Nanobody design against a bacterial TusA family sulfurtransferase

The target was a small bacterial sulfurtransferase of the TusA family. Its site was a largely helical surface beside a short loop, combining nonpolar side chains with polar and charged ones.

Target sequence: MTTSIAADKVLDCTGLLCPIPVIKTSKAIKEIEVGQVLKMIATDPGAPADMEAWAKQTGNELLASEKENGTFVFFIRRTQ

Starting nanobody: QVQLQESGGGLVQAGGSLRLSCAASERNLNYYMIGWFRQAPGREREFLAQIYWGNGISYYAESVKDRTTISRDNAKNTVYLEMNNLNADDTGIYFCAAFNVFLGFDEDDYKYWGQGTQVTVSS

Computed backbone of the complex, before any changes:
Amino acid sequence: MTTSIAADKVLDCTGLLCPIPVIKTSKAIKEIEVGQVLKMIATDPGAPADMEAWAKQTGNELLASEKENGTFVFFIRRTQ
Amino acid sequence: QVQLQESGGGLVQAGGSLRLSCAASERNLNYYMIGWFRQAPGREREFLAQIYWGNGISYYAESVKDRTTISRDNAKNTVYLEMNNLNADDTGIYFCAAFNVFLGFDEDDYKYWGQGTQVTVSS
Repeated sequence: MTTSIAADKVLDCTGLLCPIPVIKTSKAIKEIEVGQVLKMIATDPGAPADMEAWAKQTGNELLASEKENGTFVFFIRRTQ
Repeated sequence: QVQLQESGGGLVQAGGSLRLSCAASERNLNYYMIGWFRQAPGREREFLAQIYWGNGISYYAESVKDRTTISRDNAKNTVYLEMNNLNADDTGIYFCAAFNVFLGFDEDDYKYWGQGTQVTVSS
């Protein structure tokens, strides 16, 4: 079942290479409130591993990490 | 904590080239962006180029991209800046800087800075 998670902000990083999606995610997460959800979309094949490492190191919650037709979709909750 | 040491500055003739080195103390630079900046007297600090250590992908300021190369040597934990066709406007203090990309910062958020190396372009 594909995620039904609602997002408060969408960040489109398609076409961008590592590490740009992670950098933009770090900036975008600070633009939402604690408890809110960021949806980030990327096409860089390194994005899933980078986002998992990013979530662990920053303490933000990676709610979902999905792949759909060569596109990666991440849902992140800001935890503060 | 990353400590950075620049070298390779000095006096250069107009039309010449520079090659600067930035040696990093940290052995694990994975997930670090390393960049070069410069500051001319009386001017604001200017971004020149940056390289992501993990994959070597480089980004350049448009004003200098035609004559500038940033590169890395994994074995020496060193980042290099080469710039050709120098002129008097290239005179200034050149800084190496770094940040961890997980902190999500732009050029204003480079956390670690070297002491700088002076480059003087003579005519």

Residues were numbered sequentially along each chain, not by an antibody scheme. All structures and binding changes were computed, and none was checked by measurement. The starting nanobody served as the first working design, with CDR2 against the target loop (L17, C18, P19) and CDR3 against the helices. All mutations were in the nanobody.

Step 1. Y52→W and N55→D were made in CDR2, where Y52 had packed on target C18 and P19 and N55 had hydrogen-bonded to the C18 backbone. The predicted effect on binding was detrimental. The variant could not be placed reliably. A bulkier ring or the loss of the amide hydrogen-bond donor may have disturbed the fit against the loop.

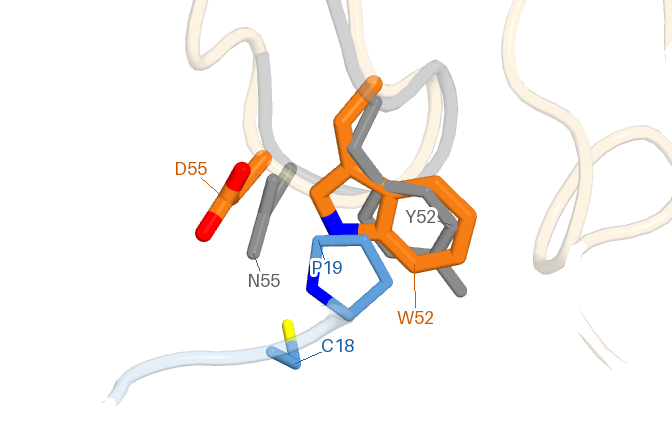
Y52→W and N55→D near target C18 and P19, with old side chains gray, new ones orange and target residues blue. In every panel, a dashed line is a polar contact in that particular model; the description keeps to bonds found in a majority of the models.

Step 2. Y52→I was paired with I57→F, replacing the ring on target C18 and P19 and the side chain on target L17. Compared with the working design, the variant was predicted to bind worse. Its position was again uncertain, leaving no contacts to explain the result.

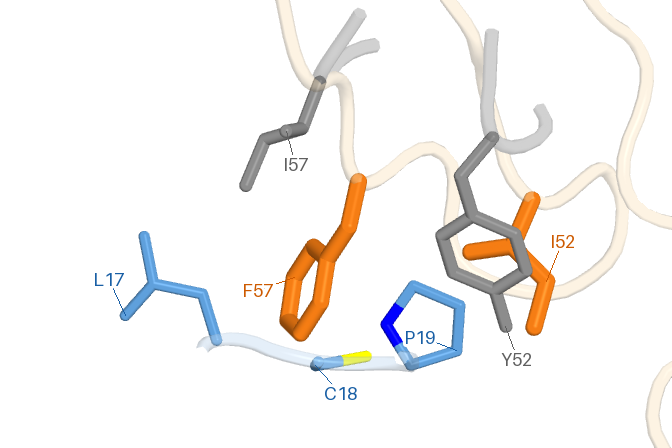
Y52→I and I57→F near target L17, C18 and P19.

Step 3. S58→T and L103→Y changed a residue with no stable target contact and one that grazed target S26. The expected effect on affinity was beneficial, and both were kept. Y103 packed on target Q57 and T58 and hydrogen-bonded to the Q57 backbone, while nanobody Y31 gained packing on target D50. Nanobody T58 stayed out of contact, so the tyrosine's reach and hydroxyl were the likelier cause.

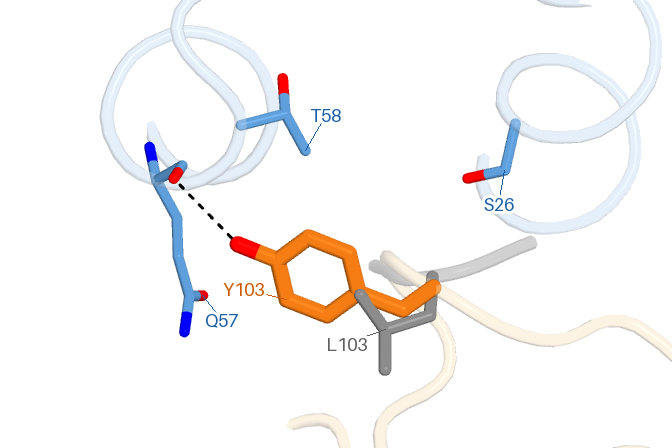
L103→Y with target S26, Q57 and T58.

Step 4. Y31→N and I57→L were tested together. In the working design, Y31 hydrogen-bonded to target D50 and packed on D50 and A53, while I57 only brushed the target loop. The modelled effect on binding was unfavorable. N31 just reached target Q57, and L57 just reached target C18. Asparagine was probably too short to replace the tyrosine.

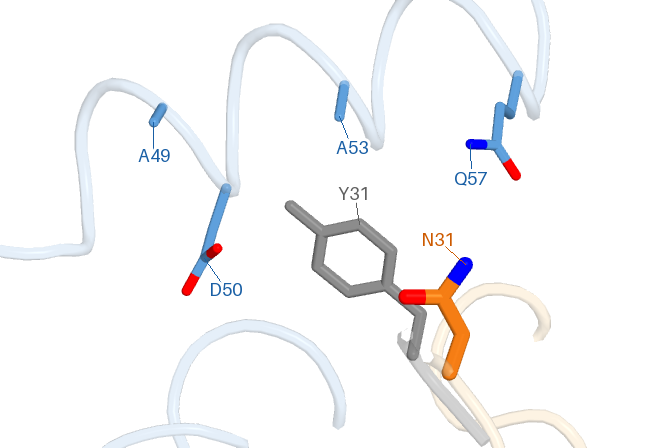
Y31→N with target A49, D50, A53 and Q57.

Step 5. Y52→L and V101→Y altered two residues resting on target P19, with Y52 also on target C18 and V101 on target I23. Predicted binding was weaker than for the working design. No dependable binding arrangement emerged. Losing the ring at 52 or crowding the site at 101 could each have been responsible.

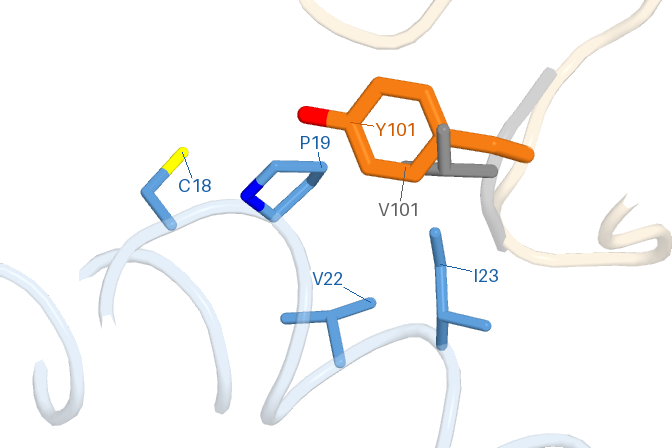
V101→Y near target C18, P19, V22 and I23.

Step 6. Y31→F removed the hydroxyl from the ring at target D50 and A53, and N100→L replaced a residue lightly touching target Q57. The computed effect on affinity was detrimental. F31 kept its packing but lost the D50 hydrogen bond. L100 packed on target Q57 and nanobody F105 on target I23, yet these additions apparently did not offset the lost polar interaction.

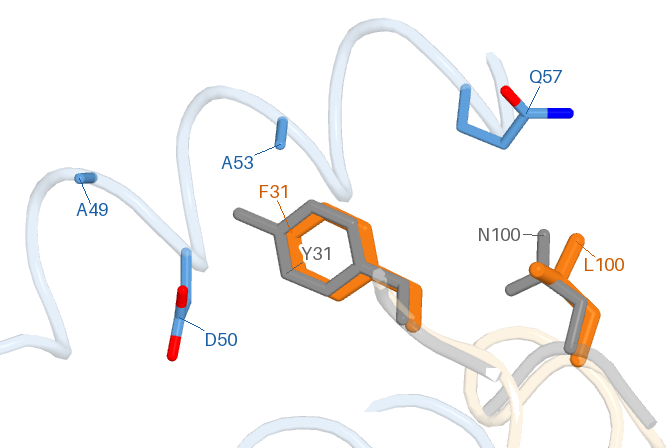
Y31→F and N100→L with target A49, D50, A53 and Q57.

Step 7. Y59→W and V101→I enlarged two side chains. Y59 by then had no persistent target contact, and V101 lay on target P19 and I23. The predicted effect on binding was strongly favorable, and both entered the working design. W59 reached target P19, while I101 packed on target V22 and I23 and formed a backbone hydrogen bond to target S26. Nanobody Y103 lost its packing on target Q57. Together the mutations probably covered the nonpolar patch more fully.

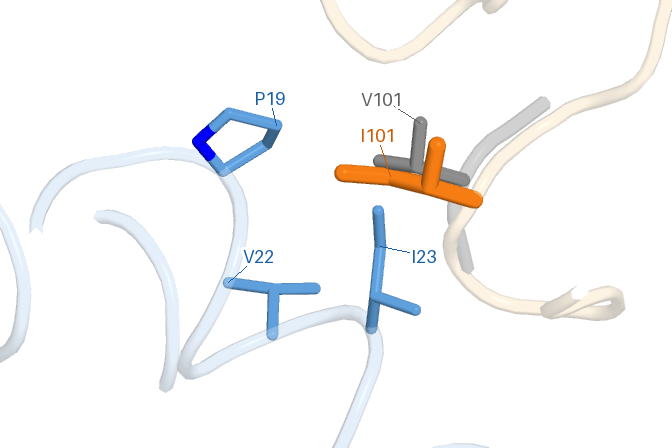
V101→I with target P19, V22 and I23.

Step 8. Y103→N and F105→S removed two CDR3 rings. Y103 had packed on target T58, with hydrogen bonds to the target Q57 backbone and from its own backbone to target K30. F105 had lain on target K27. Binding was predicted to be much worse. Both new residues merely grazed K30, and nanobody Y31 lost its hold on target D50, although W59 gained target I20. Small polar side chains evidently left this surface poorly covered.

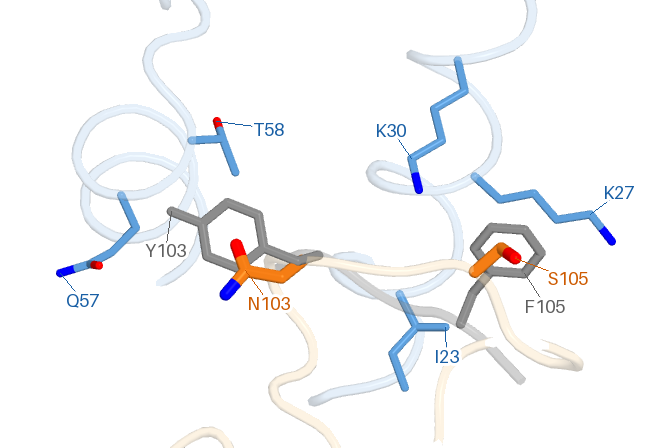
Y103→N and F105→S with target I23, K27, K30, Q57 and T58.

Step 9. N100→F, at a glancing contact with target Q57, accompanied Y103→N, at the ring spanning target Q57 and T58. The expected effect on affinity was strongly detrimental. N103 retained only the backbone bond to target K30, and nanobody Y31 lost packing on target D50. New packing of F100 on target Q57 and W59 on target I20 did not appear to compensate for the missing tyrosine.

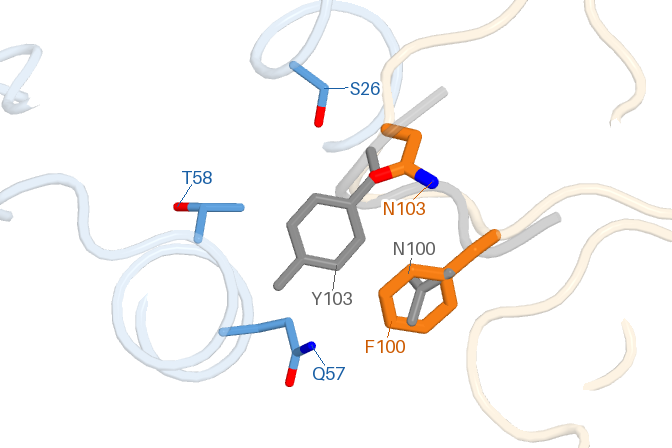
Y103→N and N100→F with target S26, Q57 and T58.

Step 10. Y52→F and F105→Y removed a hydroxyl from the ring on target C18 and P19 and added one to the ring on target K27. The modelled effect on binding was favorable, and both were carried forward. F52 kept both loop contacts, suggesting that the ring sufficed there. Y105 packed on target I23 as well as K27, a mixed surface that plausibly suited a ring with a polar tip.

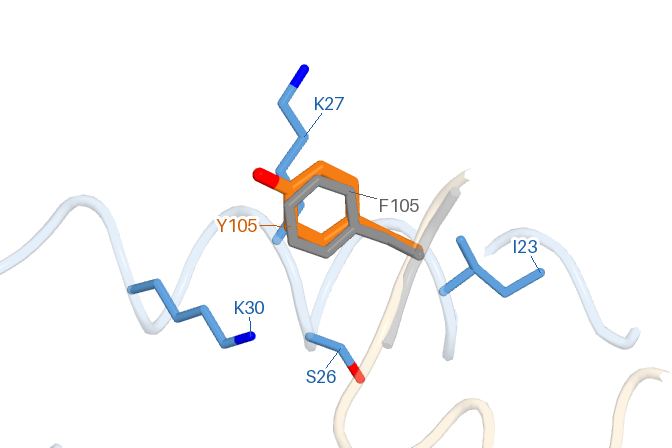
F105→Y with target I23, S26, K27 and K30.

Step 11. I101→L and F102→V changed the center of the interface. I101 had packed on target V22 and I23, and F102 on target V22, A53, W54 and Q57. Both had backbone bonds to target S26. The variant was predicted to bind far worse than the working design. It had no reliable placement, possibly because valine could not fill the ring's space, though leucine's different branching may also have mattered.

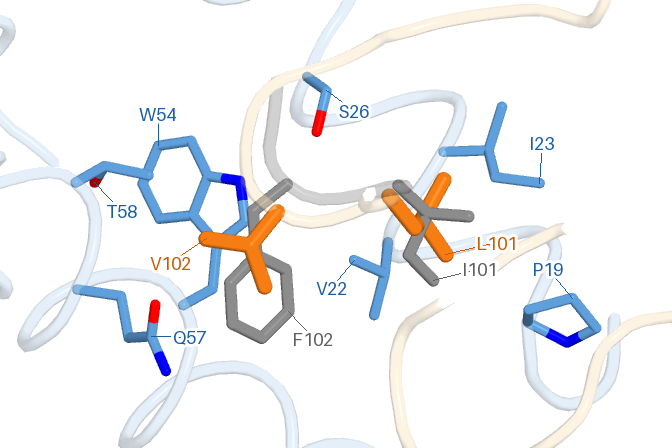
F102→V and I101→L laid onto the earlier design's pose, with target P19, V22, I23, S26, W54, Q57 and T58.

Step 12. I57→M and F99→Y replaced a residue skimming target C18 and one that no longer made stable target contact. The computed effect on affinity was beneficial, and both were retained. M57 packed on target P19, perhaps because its long, flexible chain reached further. Y99 stayed off the target, so contacts could not explain any contribution from it.

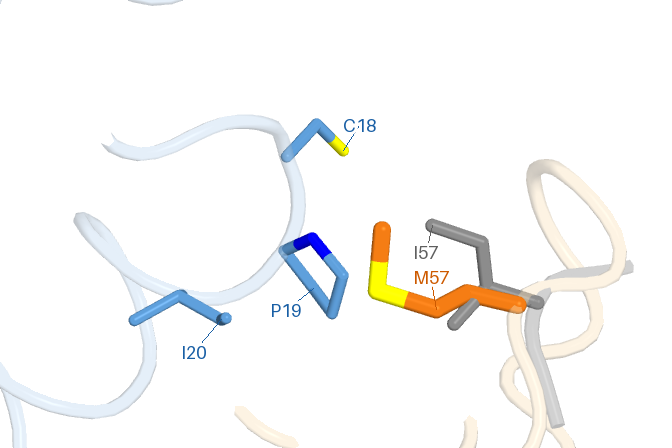
I57→M with target C18, P19 and I20.

Step 13. Y31→N and Y103→L replaced the tyrosines hydrogen-bonded to target D50 and to the target Q57 backbone. The predicted effect on binding was strongly unfavorable. N31 only brushed target Q57, and L103 kept just its backbone bond to target K30. Both tyrosines' packing and side-chain hydrogen bonds were gone, which likely accounted for the drop.

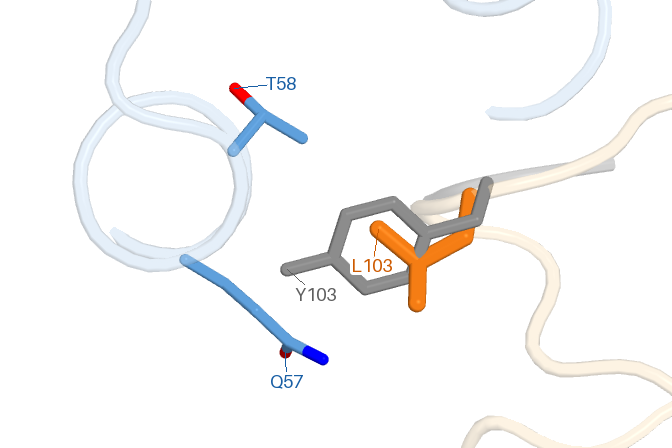
Y103→L with target Q57 and T58.

Step 14. N55→K and Y105→Q changed the residue bonded to the target C18 backbone and the ring on target I23 and K27. Modelled binding was much weaker than for the working design. K55 packed on C18 without the hydrogen bond, and Q105 shifted to target K30. Either loss could have contributed.

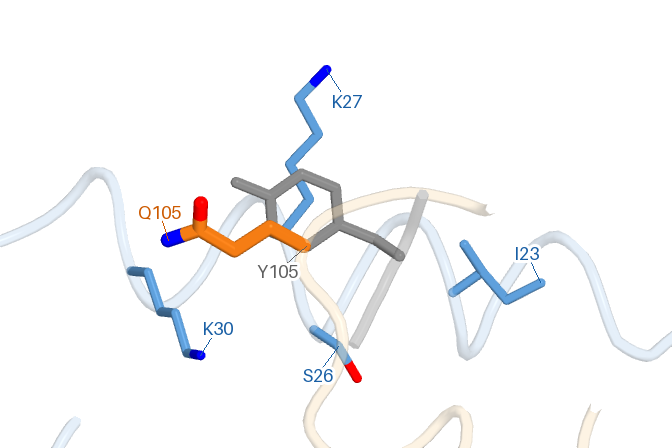
Y105→Q with target I23, S26, K27 and K30.

Step 15. N55→I removed the amide bonded to the target C18 backbone, and F102→Y added a hydroxyl to the ring among target V22, A53, W54 and Q57. The expected effect on affinity was detrimental. The nanobody adopted a different pose, with I55 on target T58 and Y102 on target K27. A poorly accommodated hydroxyl or the lost loop anchor may have prompted the move.

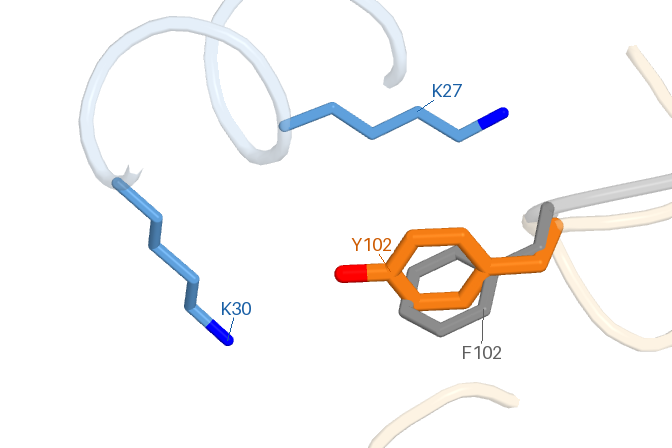
F102→Y with target K27 and K30, the old binder laid onto the new pose.

Step 16. Y99→V and G104→F changed a residue without lasting target contact and a glycine just touching target S26. The computed effect on binding was strongly detrimental. V99 remained out of contact and F104 packed on target I23. However, nanobody M57 left target P19, and the backbone bonds from I101 to target S26 and Y103 to target K30 disappeared. Replacing the flexible glycine may have distorted CDR3, as might shrinking residue 99.

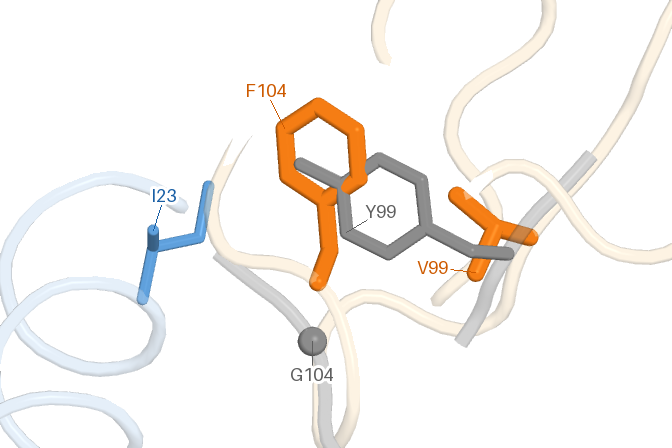
G104→F and Y99→V with target I23.

The best design came from step 12 and carried Y52→F, I57→M, S58→T, Y59→W, F99→Y, V101→I, L103→Y and F105→Y. Its interface was modelled with confidence, and it was predicted to bind far better than the starting nanobody.

Final nanobody: QVQLQESGGGLVQAGGSLRLSCAASERNLNYYMIGWFRQAPGREREFLAQIFWGNGMTWYAESVKDRTTISRDNAKNTVYLEMNNLNADDTGIYFCAAYNIFYGYDEDDYKYWGQGTQVTVSS

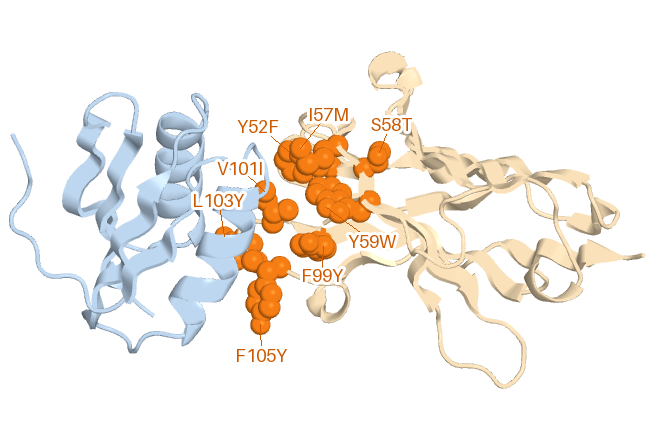
The whole final complex, with the target pale blue, the nanobody pale orange and side chains that differ from the start as orange spheres.

Because mutations came in pairs, individual preferences remained inferences. The predictions favored a nonpolar center, with nanobody I101 and F102 covering target V22, I23, A53 and W54 and their backbones bonded to target S26. At the target's C18–P19 loop, they favored a six-membered aromatic ring at 52, M57 and W59 on the proline, and N55 as a hydrogen-bonding anchor. Around the center they favored tyrosines: Y31 for target D50 and A53, Y103 for target Q57 and T58, and Y105 for target I23 and K27. They argued against shrinking these rings, removing the hydroxyl at 31 or the amide at 55, changing F102, or putting bulk at G104. Extra packing was not favored when established hydrogen bonds were lost with it.